Engineer: The surface our nanobody covers is a patch of strands and adjoining loops on a PilZ domain-containing protein from Leptospira.

The target is: MMNSEKKILRSIYYPRKFYIELMDPTGVFIGTPSQLIDNRIKLSVDRKLSSVEGDTIHGGIYGVKSRESCTFVGRIVSRSDAFGHSRLLDHSCVLELETEEFLPPGIRMVEESF

The starting binder is: QVQLQESGGGLVQPGGSLRLSCAASGFPFSTFFMYWVRQAPEKGLEWVSTIDNNGSFTYYADSVKGRFTVSRDNAKNTLYLQMNSLKPEDAAQYYCAKRGLNEDGRPQEYRGQGTQVTVSS

The two are predicted to dock like this:
Amino acid sequence: MMNSEKKILRSIYYPRKFYIELMDPTGVFIGTPSQLIDNRIKLSVDRKLSSVEGDTIHGGIYGVKSRESCTFVGRIVSRSDAFGHSRLLDHSCVLELETEEFLPPGIRMVEESF
Amino acid sequence: QVQLQESGGGLVQPGGSLRLSCAASGFPFSTFFMYWVRQAPEKGLEWVSTIDNNGSFTYYADSVKGRFTVSRDNAKNTLYLQMNSLKPEDAAQYYCAKRGLNEDGRPQEYRGQGTQVTVSS
Repeated sequence: MMNSEKKILRSIYYPRKFYIELMDPTGVFIGTPSQLIDNRIKLSVDRKLSSVEGDTIHGGIYGVKSRESCTFVGRIVSRSDAFGHSRLLDHSCVLELETEEFLPPGIRMVEESF
Repeated sequence: QVQLQESGGGLVQPGGSLRLSCAASGFPFSTFFMYWVRQAPEKGLEWVSTIDNNGSFTYYADSVKGRFTVSRDNAKNTLYLQMNSLKPEDAAQYYCAKRGLNEDGRPQEYRGQGTQVTVSS
């Protein structure tokens, strides 16, 4: 018998299994995550949004091939726009977000294949 | 398959009101952000309004702010747009929409067939 030690402090997700939807006052944007750890999300976004560093942003994390999903409220902690002549890229900027809460257990530690 | 079907359009006089409905199926409606776009003849799509998964946050284009109200009923898988004080420039085909990934893993907008709003005296 073994009570599970609560080790609920880390949420490390395999980013290729998820996509992100963001909303701000100018529309809805699709994000491709590169990092989903605890309360931090690093992602590239398919279109330029009007929100800047310090702004609150609302989003959802969705499984690409699963029904896993959750929503979050976060803050933009950094924003880097794409190069000026790379109009063929699938993204227009890279964001790092800090969410109000750790990502919930429904999006849990990904089984590593390192 | 994502299915969206708009209804409630019609002919209305300037200053009148309409309520559009959008029936959704084929995806977990209550977890997704939804939005309305419109298209007038020979024009591109114009974003109108966005609502989060439970209706706590809404956004509106400046051209409709104060006149239109977006809402949703997650128990009925239905999105709504209440349009008041309609103007001739609001005449358009209205679509409810969501974004997501297509089968190739690329961003895609999903829309229904739309419902026509005509504003004339």

How do they meet?

Analyst: The structures and effects on binding are a model's predictions, presumably reasonable but not measured. Numbering runs sequentially along each chain, without an antibody scheme. In CDR1, binder F33 lies against target E21, M23, H58 and G59. Binder Y59 in CDR2 and framework W47 cover the target from M23 to G27. In CDR3, binder R99 forms a salt bridge with target D46, while binder L101 and P107 meet mostly nonpolar side chains.

Engineer: Which way does affinity move with binder mutations F to Y at position 57 and P to H at position 107?

Analyst: Sharply downward, in the prediction. Originally F57 in CDR2 rests on target H58, and P107 on target I30 and D46. The variant cannot be placed reliably, so contacts don't explain the loss. The start remains the running best.

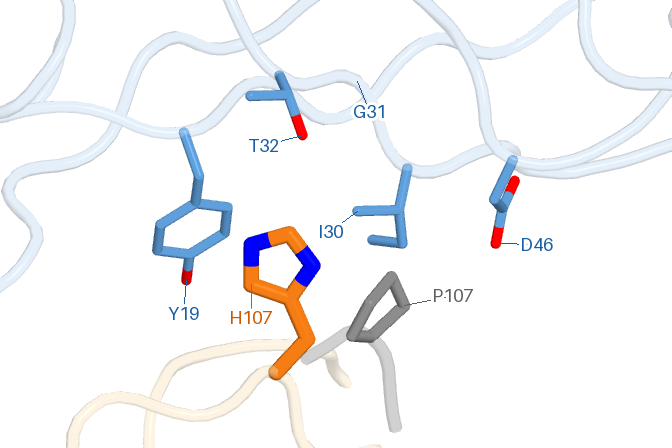
P to H at position 107 near target I30 and D46, with the old side chain gray, the new one orange and target residues blue. Dashes in these pictures mark polar contacts in a single prediction; the text counts only contacts that most of the models share.

Engineer: How does P to Y at position 107 alone change binding?

Analyst: It erodes predicted binding severely. The tyrosine keeps target I30 but leaves D46, touching L9 and hydrogen bonding to E21 and the I12 backbone. The whole binder shifts, and its W47, T50 and R99 lose their respective contacts with target T26, V28 and I30. The original arrangement probably suits a compact proline, which stays.

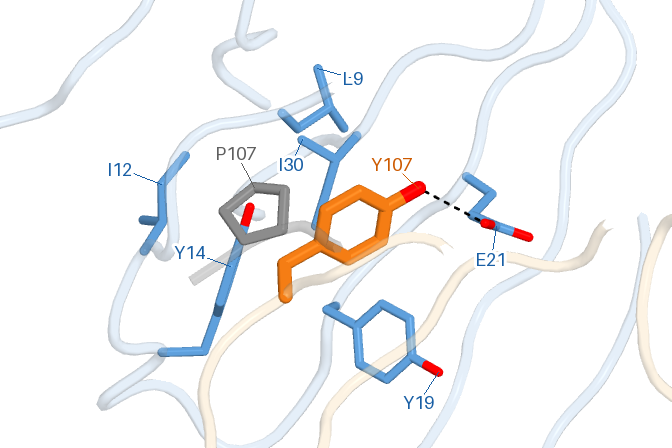
P to Y at position 107, with the old binder laid onto the new pose, near target L9, I12, E21 and I30.

Engineer: If the binder carried P to T at position 28 and T to A at position 31, would binding get stronger?

Analyst: Yes, it is predicted to strengthen, and this becomes the running best. In CDR1, P28 only grazes target R67, whereas the polar threonine hydrogen bonds to it. Alanine keeps position 31's backbone hydrogen bond to target Y62. The new bond may help, but the trial doesn't separate the mutations.

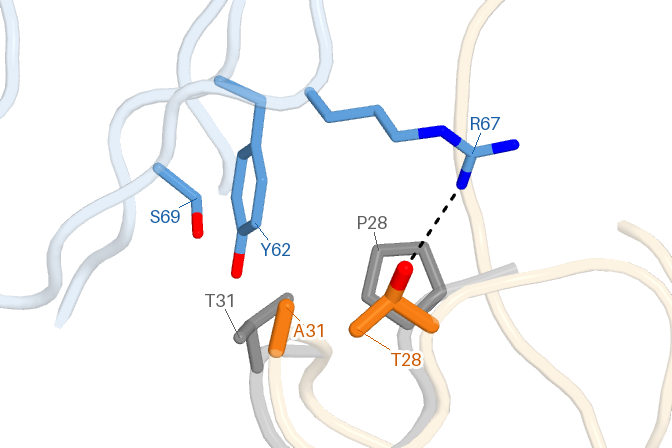
P to T at position 28 and T to A at position 31, near target Y62 and R67.

Engineer: Does F to V at position 57 cost us anything?

Analyst: No, it gains predicted binding and is carried forward. Both side chains touch target H58, so the contacts offer no clear explanation. Perhaps the smaller valine fits more easily beside that ring.

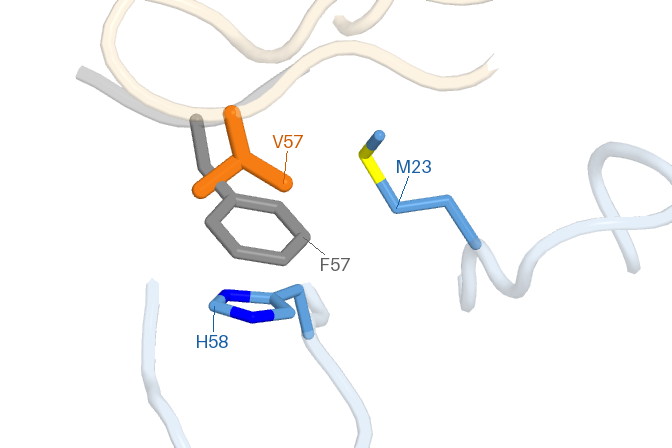
F to V at position 57, near target M23 and H58.

Engineer: With F to H at position 32 and D to N at position 52, is the binder stronger or weaker than the running best?

Analyst: Stronger, as modelled, and both are kept. In CDR1, histidine retains phenylalanine's contact with target Y62 and adds packing and a hydrogen bond with target E21. Binder F33 gains a backbone hydrogen bond to that glutamate and contact with target L22, though binder T50 leaves target V28. Position 52 in CDR2 touches target M23 either way. Better polar pairing plausibly helps, but neither mutation is tested alone.

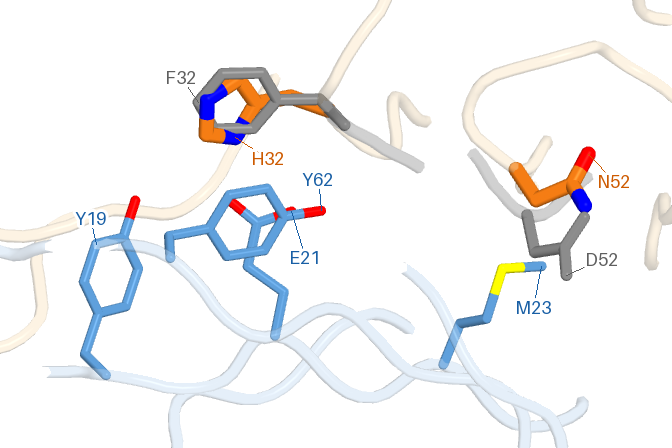
F to H at position 32 and D to N at position 52, near target E21, M23 and Y62.

Engineer: Do I to L at position 51 and N to V at position 53 strengthen the binder's hold?

Analyst: No, computed binding stays roughly where it was, and neither is kept. In CDR2, position 51 only brushes target M23 with either residue. Valine sits more snugly on target T71 than asparagine does, with no evident benefit.

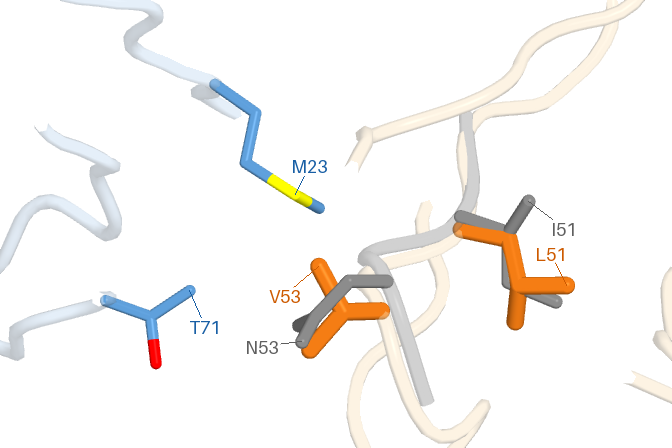
I to L at position 51 and N to V at position 53, near target M23 and T71.

Engineer: Where does affinity go with N to D at position 102 and D to N at position 104?

Analyst: Nowhere; it is predicted to stay put. These CDR3 positions have no lasting contact with the target before or after, probably explaining why moving the charge matters little. The running best stands.

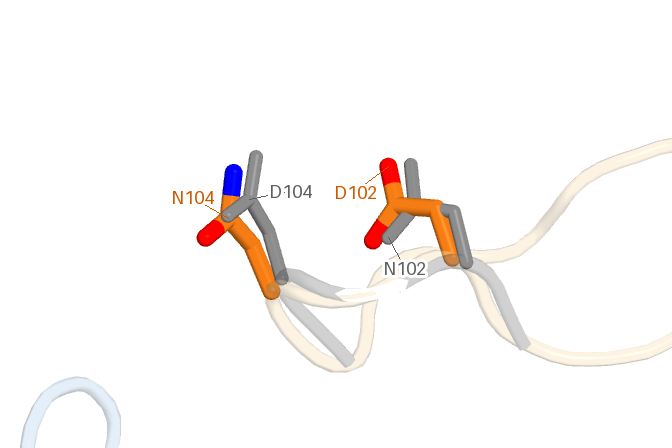
N to D at position 102 and D to N at position 104, with no target residue close enough to draw.

Engineer: What do F to Y at position 33 and N to P at position 52 do to binding?

Analyst: They erode it badly in the model and are dropped. Tyrosine hydrogen bonds to the backbone of target G59, but loses the packing on target E21 and L22 and the backbone bond to E21. Proline still touches target M23. The added hydroxyl may displace the ring, or proline may strain CDR2.

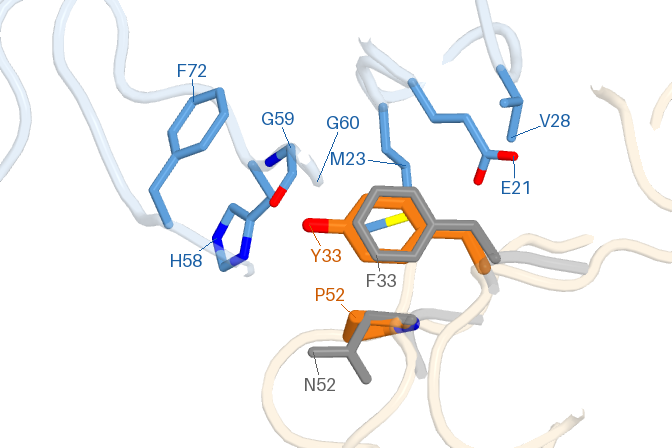
F to Y at position 33 and N to P at position 52, near target E21, M23 and G59.

Engineer: Would Y to V at position 59 with L to Y at position 101 make binding stronger?

Analyst: No, it is expected to weaken greatly, so neither stays. Valine keeps target M23 but lacks tyrosine's reach to D24 and P25, and binder N52 loses target M23. Y101 retains target Y19 and V64, adding I30 and a hydrogen bond to T32. Those additions may not offset the uncovered loop, or may themselves crowd the interface.

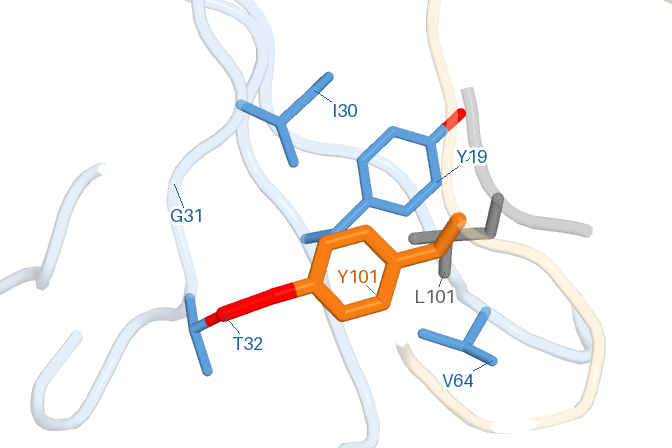
L to Y at position 101, near target Y19, I30, T32 and V64.

Engineer: Is there a cost to H to Y at position 32 with R to W at position 106?

Analyst: Yes, predicted binding is lost, and the pair is discarded. Tyrosine keeps target Y62, but the hydrogen bonds from binder positions 32 and 33 to target E21 disappear. In CDR3, R106 skims target D90, whereas tryptophan lies against target K6, K7 and R10. Binder T50 also regains target V28. The lost bonds seem to outweigh this extra packing.

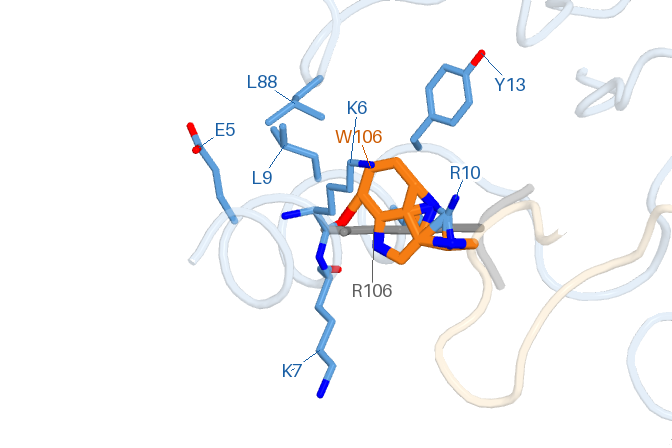
R to W at position 106, near target K6, K7 and R10.

Engineer: Is a variant with F to V at position 33 and R to F at position 99 stronger or weaker than the running best?

Analyst: Far weaker, by prediction, so it is set aside. No dependable pose emerges. Presumably valine cannot fill F33's place around target M23, and phenylalanine cannot replace R99's salt bridge to target D46, but their shares of the loss are unknown.

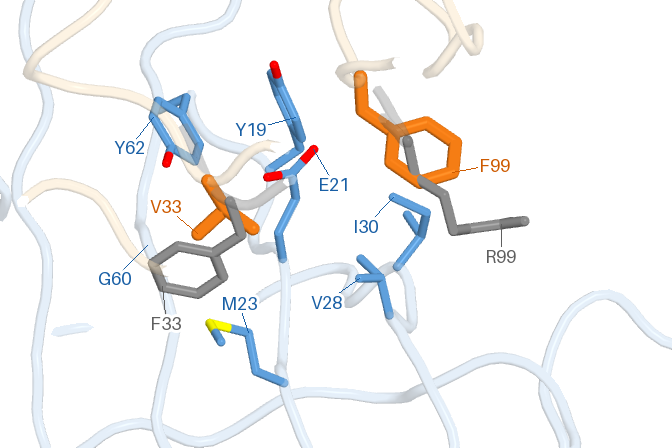
F to V at position 33 and R to F at position 99, near target E21, M23, V28 and I30.

Engineer: Do Y to R at position 35 and Y to F at position 59 tighten the hold?

Analyst: No, modelled binding gets weaker, and both tyrosines stay. Position 35 in CDR1 still touches target V28, and position 59 still covers target M23, D24 and P25. Binder K98 gains a salt bridge with target E21, while binder W47 loses target G27. The contacts leave the cause unclear, though a charge beside nonpolar valine may be unfavorable.

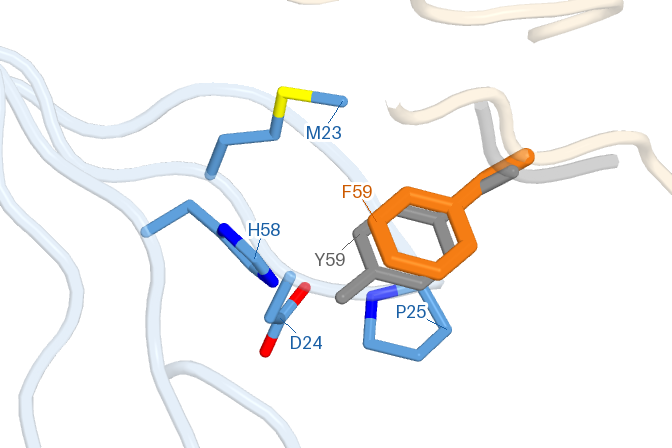
Y to F at position 59, near target M23, D24 and P25.

Engineer: Which direction does affinity take with F to W at position 33 and N to Y at position 52?

Analyst: Steeply downward, as computed, so neither is adopted. Tryptophan loses target E21 and L22, including the backbone hydrogen bond. Position 52 trades target M23 for H58 and T71, hydrogen bonding to the latter, and binder W47 loses target G27. The larger rings may overfill this area.

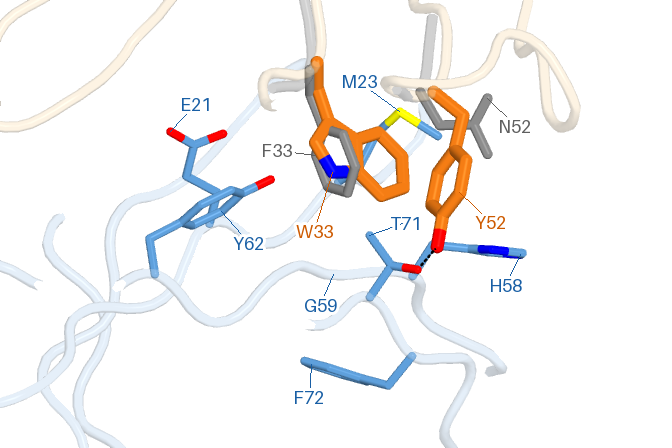
F to W at position 33 and N to Y at position 52, near target E21, M23, H58 and T71.

Engineer: Briefly, how does R to N at position 106 change binding?

Analyst: It leaves predicted binding about as is. Arginine's glancing contact with target D90 goes, and asparagine finds no steady partner, suggesting that contact contributes little. The running best is unchanged.

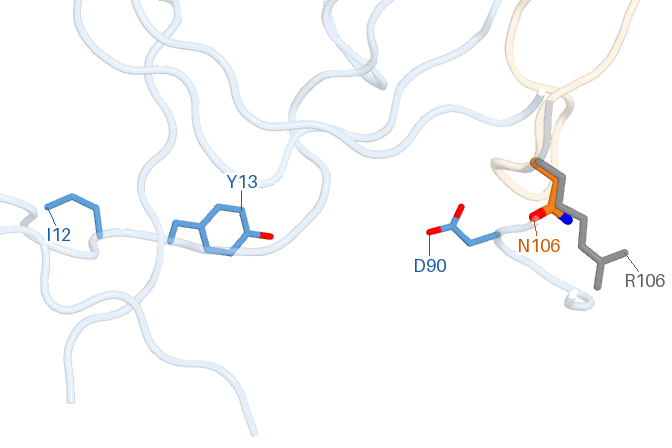
R to N at position 106, near target I12, Y13 and D90.

Engineer: If the binder carried I to Y at position 51 and P to H at position 107, would it bind more strongly?

Analyst: No, the prediction is much weaker, and neither carries forward. Position 51 loses its faint touch on target M23. Histidine keeps target I30 and D46 but loses D90, which proline touches in the running best. This fits a preference for proline, although tyrosine could also disturb CDR2.

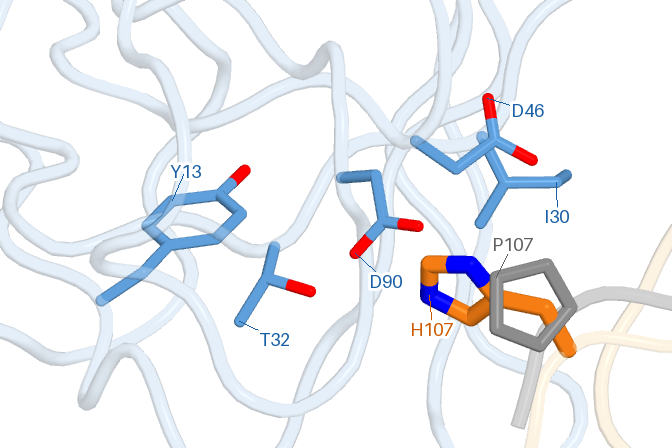
P to H at position 107, near target I30, D46 and D90.

Engineer: Do F to N at position 33 and T to W at position 50 cost us binding?

Analyst: Yes, the predicted loss is large, and both are dropped. F33 and CDR2's T50 both rest on target M23, but the variant's placement is too uncertain to describe. A small polar residue may leave a gap, while tryptophan may clash.

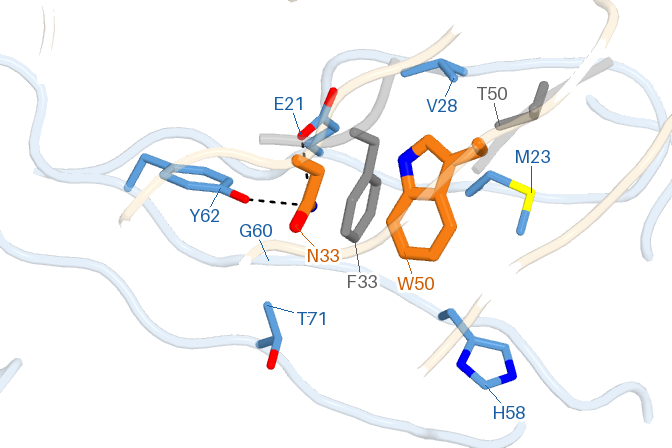
F to N at position 33 and T to W at position 50, near target E21, M23, V28 and H58.

Engineer: Does Y to L at position 35 with G to S at position 100 give a stronger or weaker binder?

Analyst: Neither; it is predicted to be about on par with the running best, which stays. Leucine keeps target V28 and adds G27. In CDR3, glycine lightly touches target Y19 and I30, while serine settles against Y19. Position 35 apparently can do without a ring, at least in this pairing.

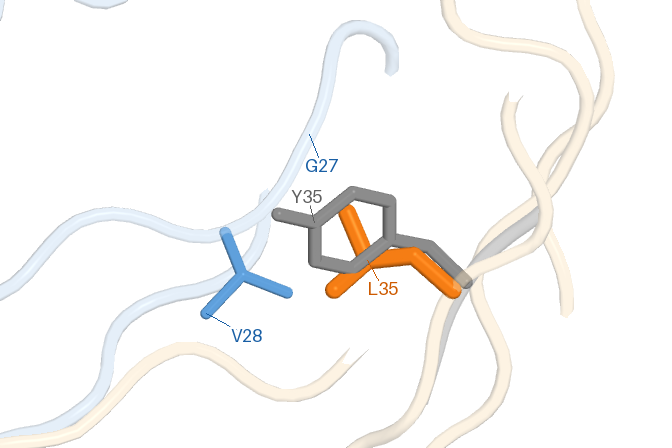
Y to L at position 35, near target G27 and V28.

Engineer: Which design is best overall?

Analyst: The one with P to T at position 28, T to A at position 31, F to H at position 32, D to N at position 52 and F to V at position 57. It is predicted to bind far better than the start, with a confidently modelled interface.

Its sequence is: QVQLQESGGGLVQPGGSLRLSCAASGFTFSAHFMYWVRQAPEKGLEWVSTINNNGSVTYYADSVKGRFTVSRDNAKNTLYLQMNSLKPEDAAQYYCAKRGLNEDGRPQEYRGQGTQVTVSS

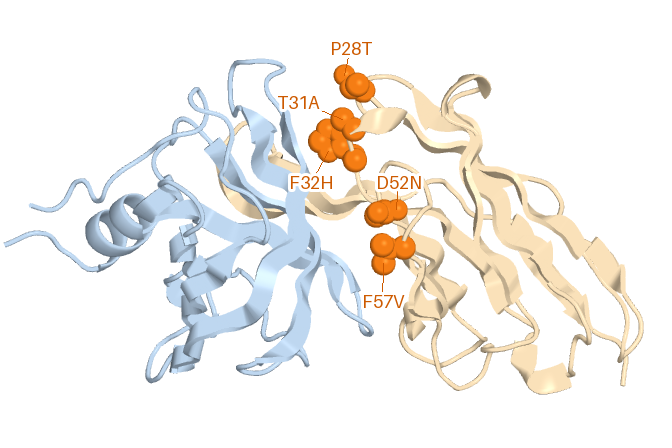
The whole final complex, with the target pale blue, the binder pale orange and side chains that differ from the start as orange spheres.

Engineer: What does this target want from a binder?

Analyst: The predictions favor phenylalanine at binder position 33, against target M23 and H58, and histidine at 32, both hydrogen bonding to target E21, the former through its backbone. They favor compact valine at 57 and proline at 107, each supported by a single mutation. Less directly, they support a hydrogen bonding side chain at 28 for target R67, tyrosine at 59 beside W47 over the target's P25 loop, an uncharged hydrophobic residue at 35, and arginine at 99 facing target D46.

They argue against replacing F33 or P107, since every such variant fares far worse, though F33 never changes alone. They also discourage bulky residues that gain new contacts while giving up those with target E21 and M23.